# Mutations in a minibinder against protocatechuate 3,4-dioxygenase subunit alpha

The target is the alpha subunit of bacterial protocatechuate 3,4-dioxygenase.

Target sequence: MTQASLLPHPSALLDAKRLELIKGYRVHEMRTPARPVKVITPSQTIGPFFSPQIIRPGDDDLACLAPGAARAQGTPIVMTGRVTDEDGRPVRKALIEVWQANKWGKYDHPDDITDAPLDPNFKGWGRMLTDTDGRYRLRSIKPGPYPNPGYDNWMRPPHIHYSIFAAGLMQRLITQVYFPGEPLNDIDPILNGIEDLEARASLIAVPQPAERNGALAFEFDIVLRGKAETPFFVDA

Starting binder sequence: GMTRAEKYARLEELLAEMKLINEGIQPVRNHQKAAIKLSDEYADGYRKLAKLLRNVLEGLMDEWYEIKRQLQ

The predicted pose of the binder on its target:
Amino acid sequence: MTQASLLPHPSALLDAKRLELIKGYRVHEMRTPARPVKVITPSQTIGPFFSPQIIRPGDDDLACLAPGAARAQGTPIVMTGRVTDEDGRPVRKALIEVWQANKWGKYDHPDDITDAPLDPNFKGWGRMLTDTDGRYRLRSIKPGPYPNPGYDNWMRPPHIHYSIFAAGLMQRLITQVYFPGEPLNDIDPILNGIEDLEARASLIAVPQPAERNGALAFEFDIVLRGKAETPFFVDA
Amino acid sequence: GMTRAEKYARLEELLAEMKLINEGIQPVRNHQKAAIKLSDEYADGYRKLAKLLRNVLEGLMDEWYEIKRQLQ
């Protein structure tokens, strides 16, 4: 005997109000791409250890597997910014590691059960050091909305995860950048759990003039400490 | 078409509808996770429901983007 007989029928999970929205909205024939290839990879550990010799050409580009390789599908973006301390001084050689879902909101990770395709050209992570002015630059595509795979399974607004490690920090600092003009920003429990409205707004990337190649451009500055410090997360 | 005031009202309604659908996805995916450990057939049923709700959410988002574009 399996415990499967204890699972509720899927229709029992919909109340009348949600059912009415489904019926009224008429969502038909949204074609799903081919079934995703099951990927057996270690967890993307942008993690607790740091080595400058790990950084390779193209590590700052999430939208292809290697320099010169085919590019991932999606809206091309560039994210730039500066890392500063409490006095506004640039933080040099800070290790920034980033990761994100692809354009369909799928992570290349075994724990991501999202019914969406992988993109074989999408690397989905990046790594870089800030320069002498504390600045960084990454290239990617705009991530799709993503169901939170952890403890709560709501759809998250488009976002990119950031991990920052620098001299003088006791541990890496974790945050997320969000995009302007996204409706899910207004209802996301994680973003809206930040009570300080200025701190909350600091996680939304600032639009910049588009790149000459047509990529959308954004600025996301990170303040490590002080009254203007970027909101950092410990766990979702 | 809609007046400017009606567009702003529809944006608020859309956010409320997105929130309602998004909150409904949560228990479906929780059951999907549990079902994966028990039965591929049951997990598939929840997967399909979660996908349906996601499609509705994306459709609501598309309407929201279009109204925002019209207001600019």

Every structure and every effect on binding described here is predicted by computation, not measured.

## Tyrosine 42 to isoleucine

Tyr42, in the binder's second helix, rests against target Ala4 and Leu7. The isoleucine candidate ranks worse than its parent, the starting design. Ile42 only grazes Leu7, suggesting that it lacks the ring's reach.

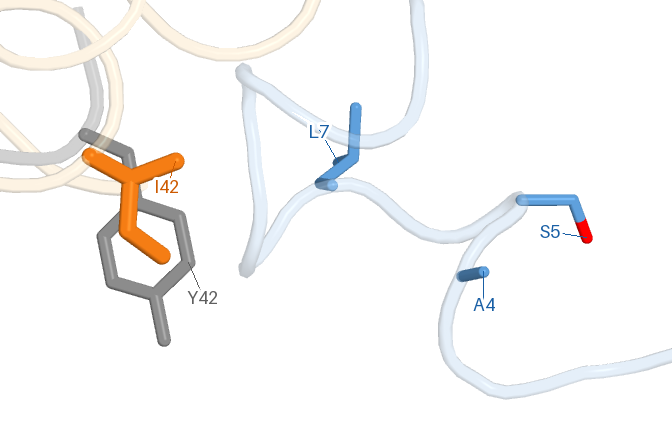
Tyrosine 42 (gray) to isoleucine (orange), with target Ala4, Ser5 and Leu7 (blue). In every panel, a dashed line is a polar contact in that particular model; the text follows the consensus of the predictions, so the two can differ.

## Lysine 33 to threonine, leucine 38 to tyrosine

In the binder's first helix, Lys33 hydrogen-bonds to the backbone of target Pro149, and Leu38 contacts target Gln3. The candidate is predicted to bind far worse. No reliable pose emerges, and neither mutation can be blamed alone.

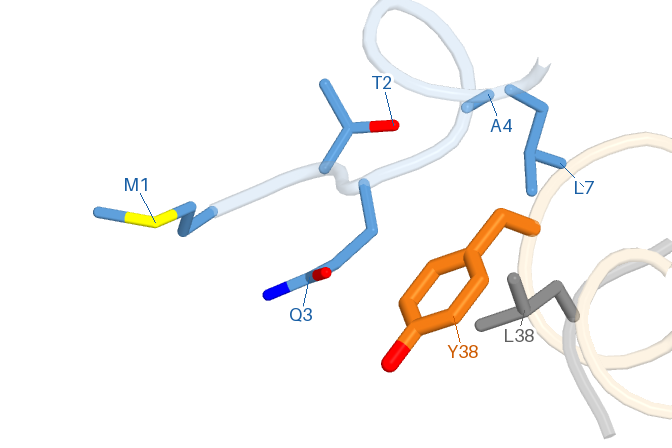
Leucine 38 to tyrosine, with target Gln3, Ala4 and Leu7.

## Glutamate 58 to arginine, tryptophan 64 to tyrosine

In the binder's second helix, Glu58 brushes target Met30, while Trp64 lies against target Gly181 and Pro183. This pair is far inferior by the score. The pose is too uncertain to explain why.

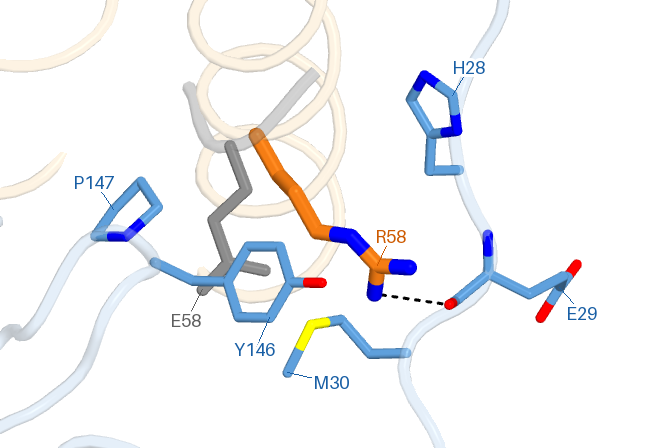
Glutamate 58 to arginine, with target His28, Glu29 and Met30.

## Valine 28 to leucine, glycine 45 to phenylalanine

Binder Val28 contacts target Leu13, and binder Gly45 just reaches target Pro10. Enlarging both gives a candidate that ranks far worse. The new side chains meet the same partners, but contacts elsewhere rearrange, with some packing on target Val27 and Asp115 lost. The added bulk may disturb the fit.

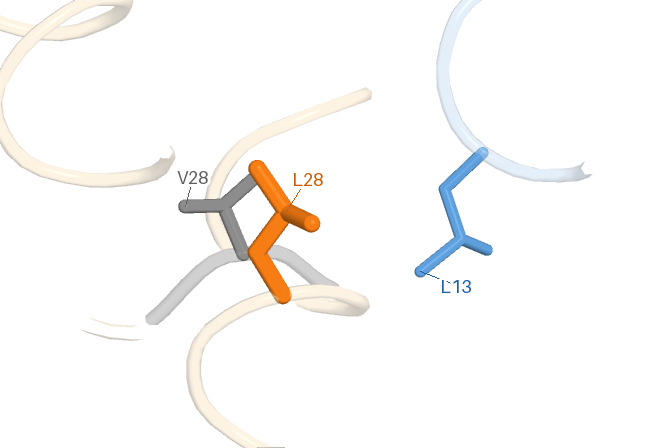
Valine 28 to leucine, with target Leu13.

## Methionine 18 to alanine

Met18, in the binder's first helix, sits against target Pro183. With alanine, predicted binding is far worse. The binder cannot be placed confidently, which suggests that this hydrophobic contact helps anchor it.

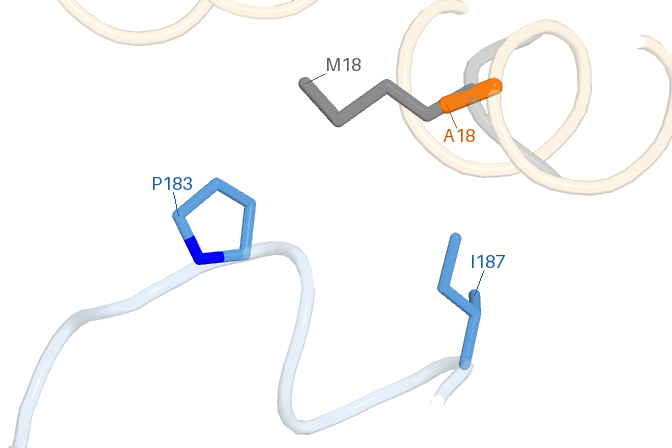
Methionine 18 to alanine, with target Pro183 and Ile187.

## Tyrosine 42 to arginine, leucine 57 to arginine

Binder Tyr42 touches target Ala4 and Leu7, and binder Leu57 touches target Met155. The candidate ranks far worse than the parent. It has no dependable pose, plausibly because charged groups suit these nonpolar partners poorly.

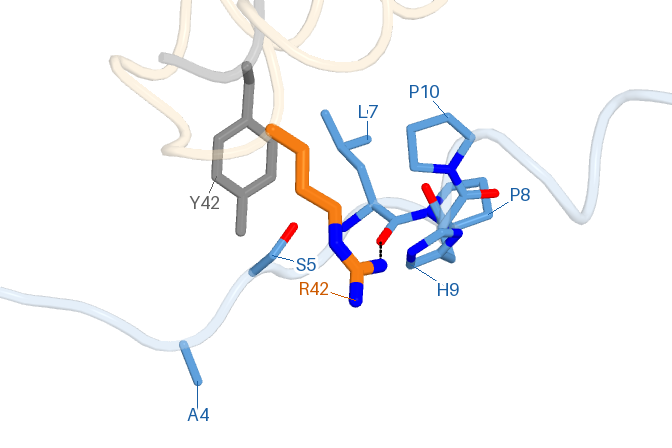
Tyrosine 42 to arginine, with target Ala4, Leu7 and Pro10.

## Tryptophan 64 to phenylalanine

Binder Trp64, which covers target Gly181 and Pro183, now changes alone. The result is far inferior by the score. The pose becomes uncertain, so a smaller aromatic ring apparently cannot replace the broad indole.

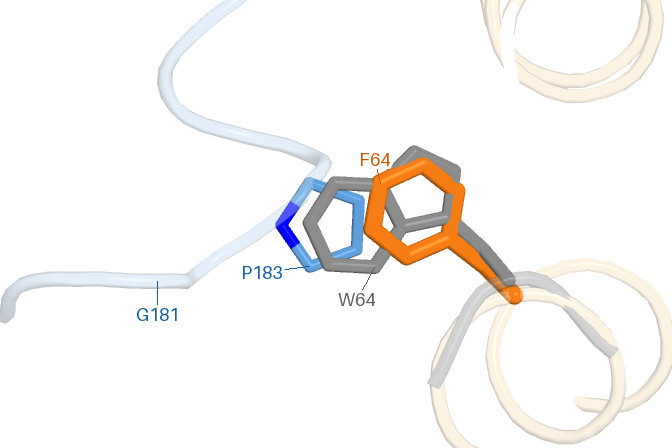
Tryptophan 64 to phenylalanine, with target Gly181 and Pro183.

## Leucine 15 to phenylalanine, tyrosine 42 to tryptophan

Binder Leu15 meets target Pro183 and Asp186, while binder Tyr42 meets target Ala4 and Leu7. The candidate is predicted to bind far worse. Either larger side chain could cause crowding, but there is no trustworthy pose to show it.

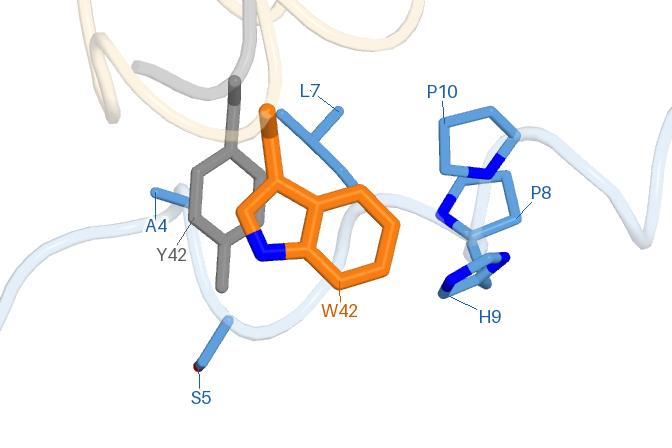
Tyrosine 42 to tryptophan, overlaid on the parent's pose, with target Ala4 and Leu7.

## Leucine 20 to isoleucine, lysine 33 to alanine

Binder Leu20 lies among target Lys17, Arg18 and Leu21, its backbone hydrogen-bonded to Arg18. Binder Lys33 bonds to the backbone of target Pro149. Together the mutations rank far worse. Alanine cannot supply the lysine's bond, though the uncertain pose leaves the cause open.

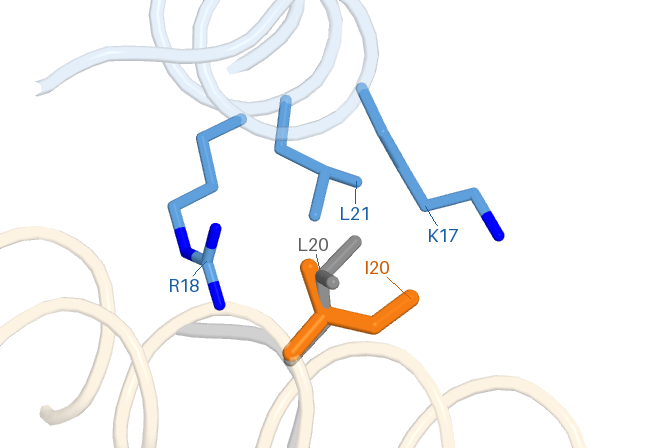
Leucine 20 to isoleucine, with target Lys17, Arg18 and Leu21.

## Glutamine 26 to tyrosine, glutamate 63 to aspartate

Binder Gln26 contacts target Asn153, and binder Glu63 skims target Tyr25. By the score, the candidate is inferior. Tyr26 leans on target Asp152, and Asp63 hydrogen-bonds to Tyr25. Losses elsewhere, including the bond to target Pro149, may outweigh these gains.

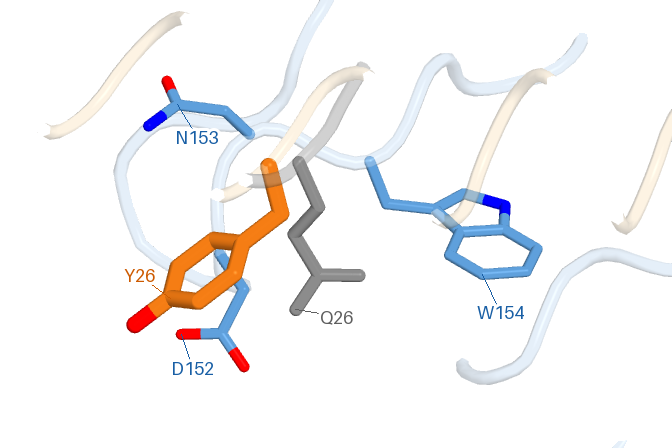
Glutamine 26 to tyrosine, with target Asp152, Asn153 and Trp154.

## Proline 27 to valine, alanine 34 to glutamate

In the binder's first helix, Pro27 grazes target Leu13, and Ala34 has no consistent partner. The candidate ranks better and becomes the parent. Val27 settles against Leu13, while Glu34 stays unengaged. Some contacts fade, but binder Glu23 and Ile25 now reach target Trp154 and Met155, respectively. Removing a helix-distorting proline may help, although that mutation is not tested alone.

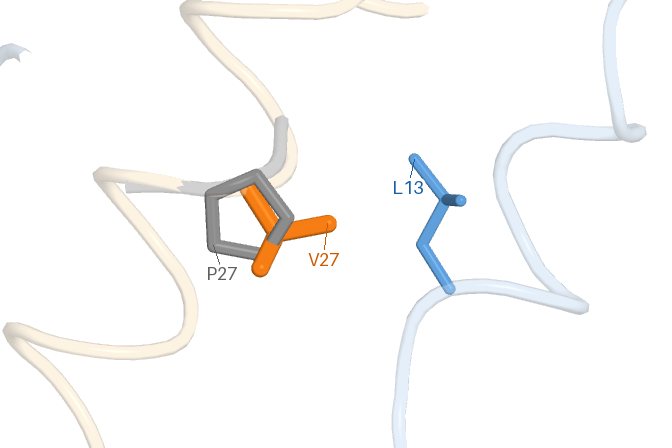
Proline 27 to valine, with target Leu13.

## Asparagine 22 to glutamine, glycine 24 to serine

Binder Asn22 contacts target Trp154 and Met155, hydrogen-bonding to the latter's backbone. Binder Gly24 brushes target Arg18. Predicted binding is far worse than for the new parent. Gln22 keeps the asparagine's contacts and Ser24 makes no steady ones, but hydrogen bonds elsewhere to target Arg18 and Asp152 disappear, perhaps because the helix sits differently.

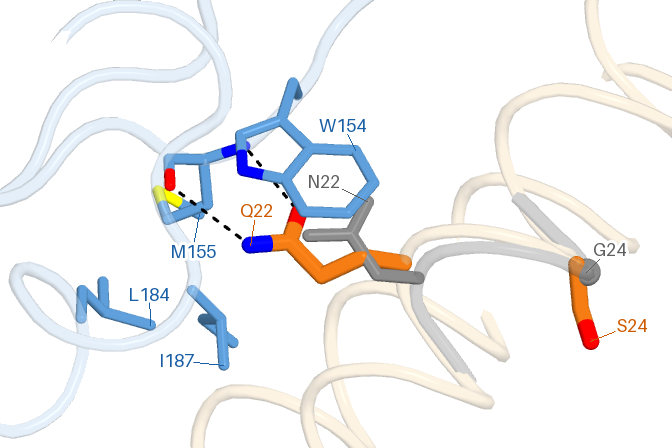
Asparagine 22 to glutamine and glycine 24 to serine, with the parent overlaid on the new pose beside target Trp154 and Met155.

## Glutamine 26 to arginine

In this parent, binder Gln26 touches target Trp154 and hydrogen-bonds to the backbone of target Asp152. Arginine ranks about the same and is not kept. It contacts target Asn153 and forms a salt bridge with Asp152, apparently an even exchange.

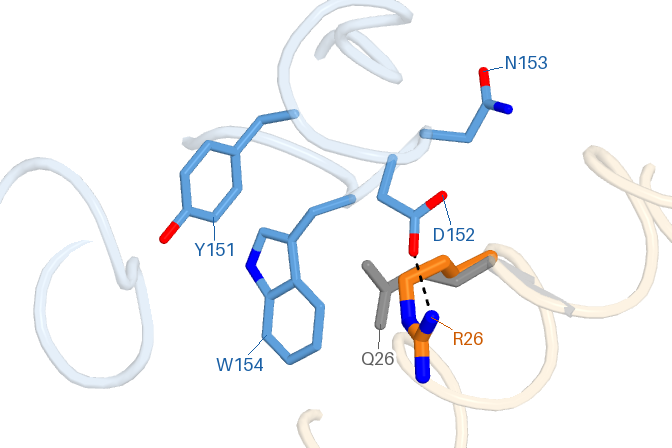
Glutamine 26 to arginine, with target Asp152, Asn153 and Trp154.

## Leucine 57 to aspartate

Binder Leu57 nestles against target Met155 and Leu184. The aspartate candidate is far inferior by the score. Asp57 hardly reaches either partner, and its charge is probably costly beside this hydrophobic patch.

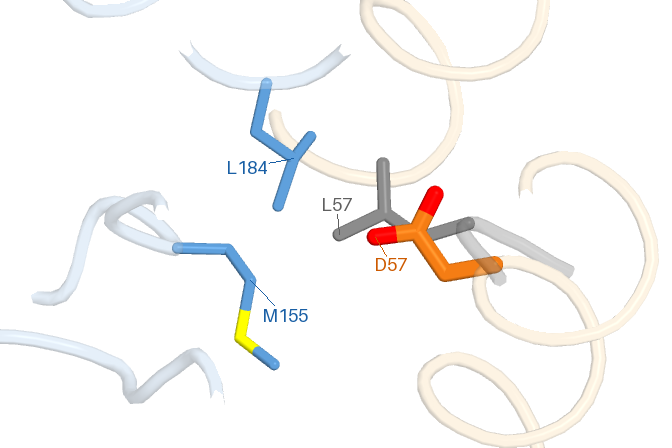
Leucine 57 to aspartate, with target Met155 and Leu184.

## Glycine 45 to lysine, leucine 52 to phenylalanine

In the binder's second helix, Gly45 lightly touches target Pro10, and Leu52 contacts target Ile22. The candidate is predicted to bind better, and both mutations carry forward. Lys45 rests on Pro10, while Phe52 spans target Ile22, Tyr25 and Val27. Either gain in packing could contribute, as could replacing a flexible glycine within a helix.

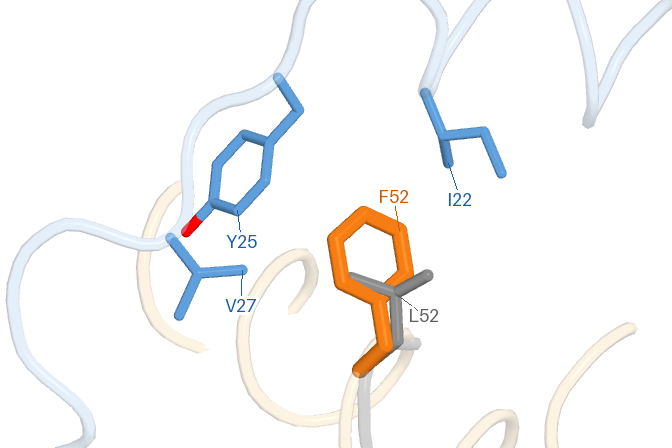
Leucine 52 to phenylalanine, with target Ile22, Tyr25 and Val27.

## Leucine 38 to isoleucine, valine 56 to isoleucine

Binder Leu38 meets target Gln3 and Leu7, and binder Val56 meets target Ile22 and Tyr25. This candidate ranks worse. The pose shifts, and neither isoleucine holds a steady contact, suggesting that shape matters at one or both sites.

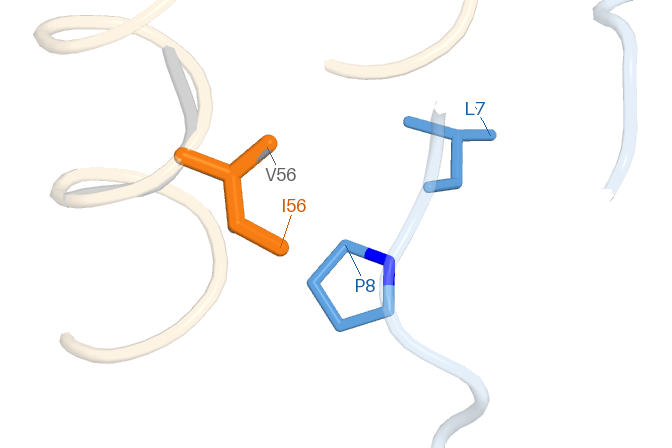
Valine 56 to isoleucine, with the parent overlaid on the new pose beside target Leu7 and Pro8.

## Arginine 29 to methionine

Arg29, in the binder's first helix, lies along target Pro147 and Asn153. The methionine candidate is superior by the score and becomes the parent. Met29 keeps both partners and adds target Ile113, whose backbone now hydrogen-bonds to binder Gln32. A flexible, uncharged side chain probably suits this partly nonpolar site better.

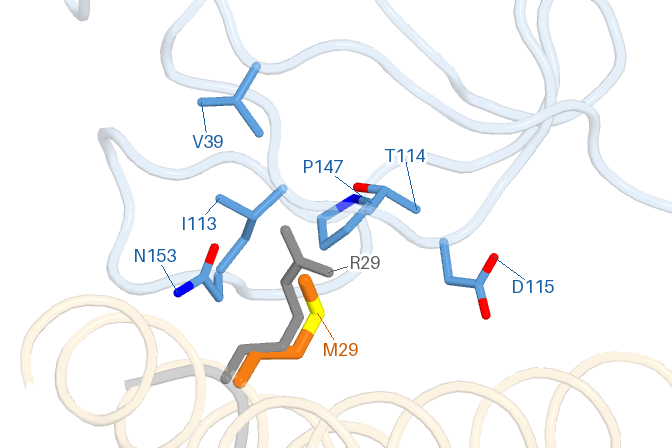
Arginine 29 to methionine, with target Ile113, Pro147 and Asn153.

## Leucine 49 to alanine, phenylalanine 52 to leucine

Binder Leu49 contacts target Pro10 and Leu14, while binder Phe52 covers target Ile22, Tyr25 and Val27. The candidate ranks about level with the parent, which stays. Ala49 retains only Pro10, and Leu52 only Ile22. The contacts do not explain why this costs so little.

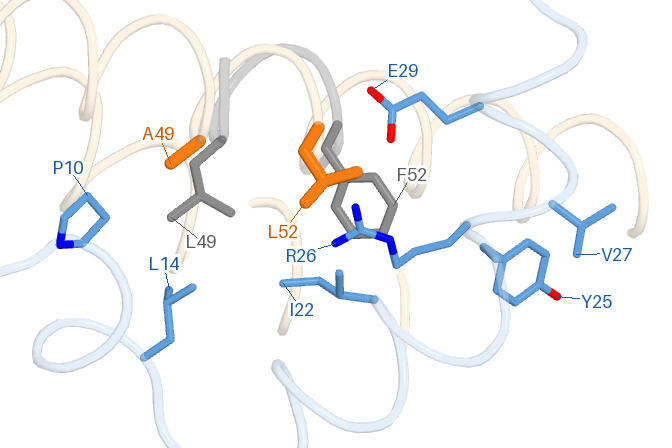
Leucine 49 to alanine and phenylalanine 52 to leucine, with target Pro10, Leu14, Ile22 and Tyr25.

## The combined mutations

The best design carries proline 27 to valine, arginine 29 to methionine, alanine 34 to glutamate, glycine 45 to lysine and leucine 52 to phenylalanine. It ranks far better than the start, and its interface is confidently predicted.

Final binder sequence: GMTRAEKYARLEELLAEMKLINEGIQVVMNHQKEAIKLSDEYADKYRKLAKFLRNVLEGLMDEWYEIKRQLQ

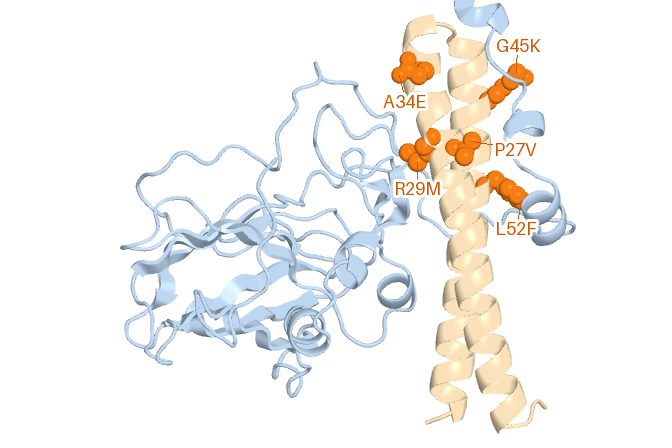
The final complex, with the target pale blue, the binder pale orange and the mutated side chains as orange spheres.

The predictions favor a binder that covers the target's nonpolar patches with closely fitting side chains. Single mutations give the clearest evidence, supporting binder Met18 and Trp64 against target Pro183, binder Leu57 against target Met155 and Leu184, binder Tyr42 against target Leu7, and binder Met29 against target Ile113 and Pro147.

Paired mutations less directly support binder Val27 beside target Leu13 and binder Lys45 beside target Pro10. Binder position 52 carries leucine or phenylalanine against target Ile22, with no clear need for the ring, and position 26 accepts glutamine or arginine as a polar partner for target Asp152.

In the binder, the predictions disfavor shrinking positions 18, 42 or 64, placing a charge at 57, and enlarging 28 to leucine together with phenylalanine at 45. Even conservative swaps warrant caution, since those at 20, 22, 38 and 56 all occur in pairs that rank worse.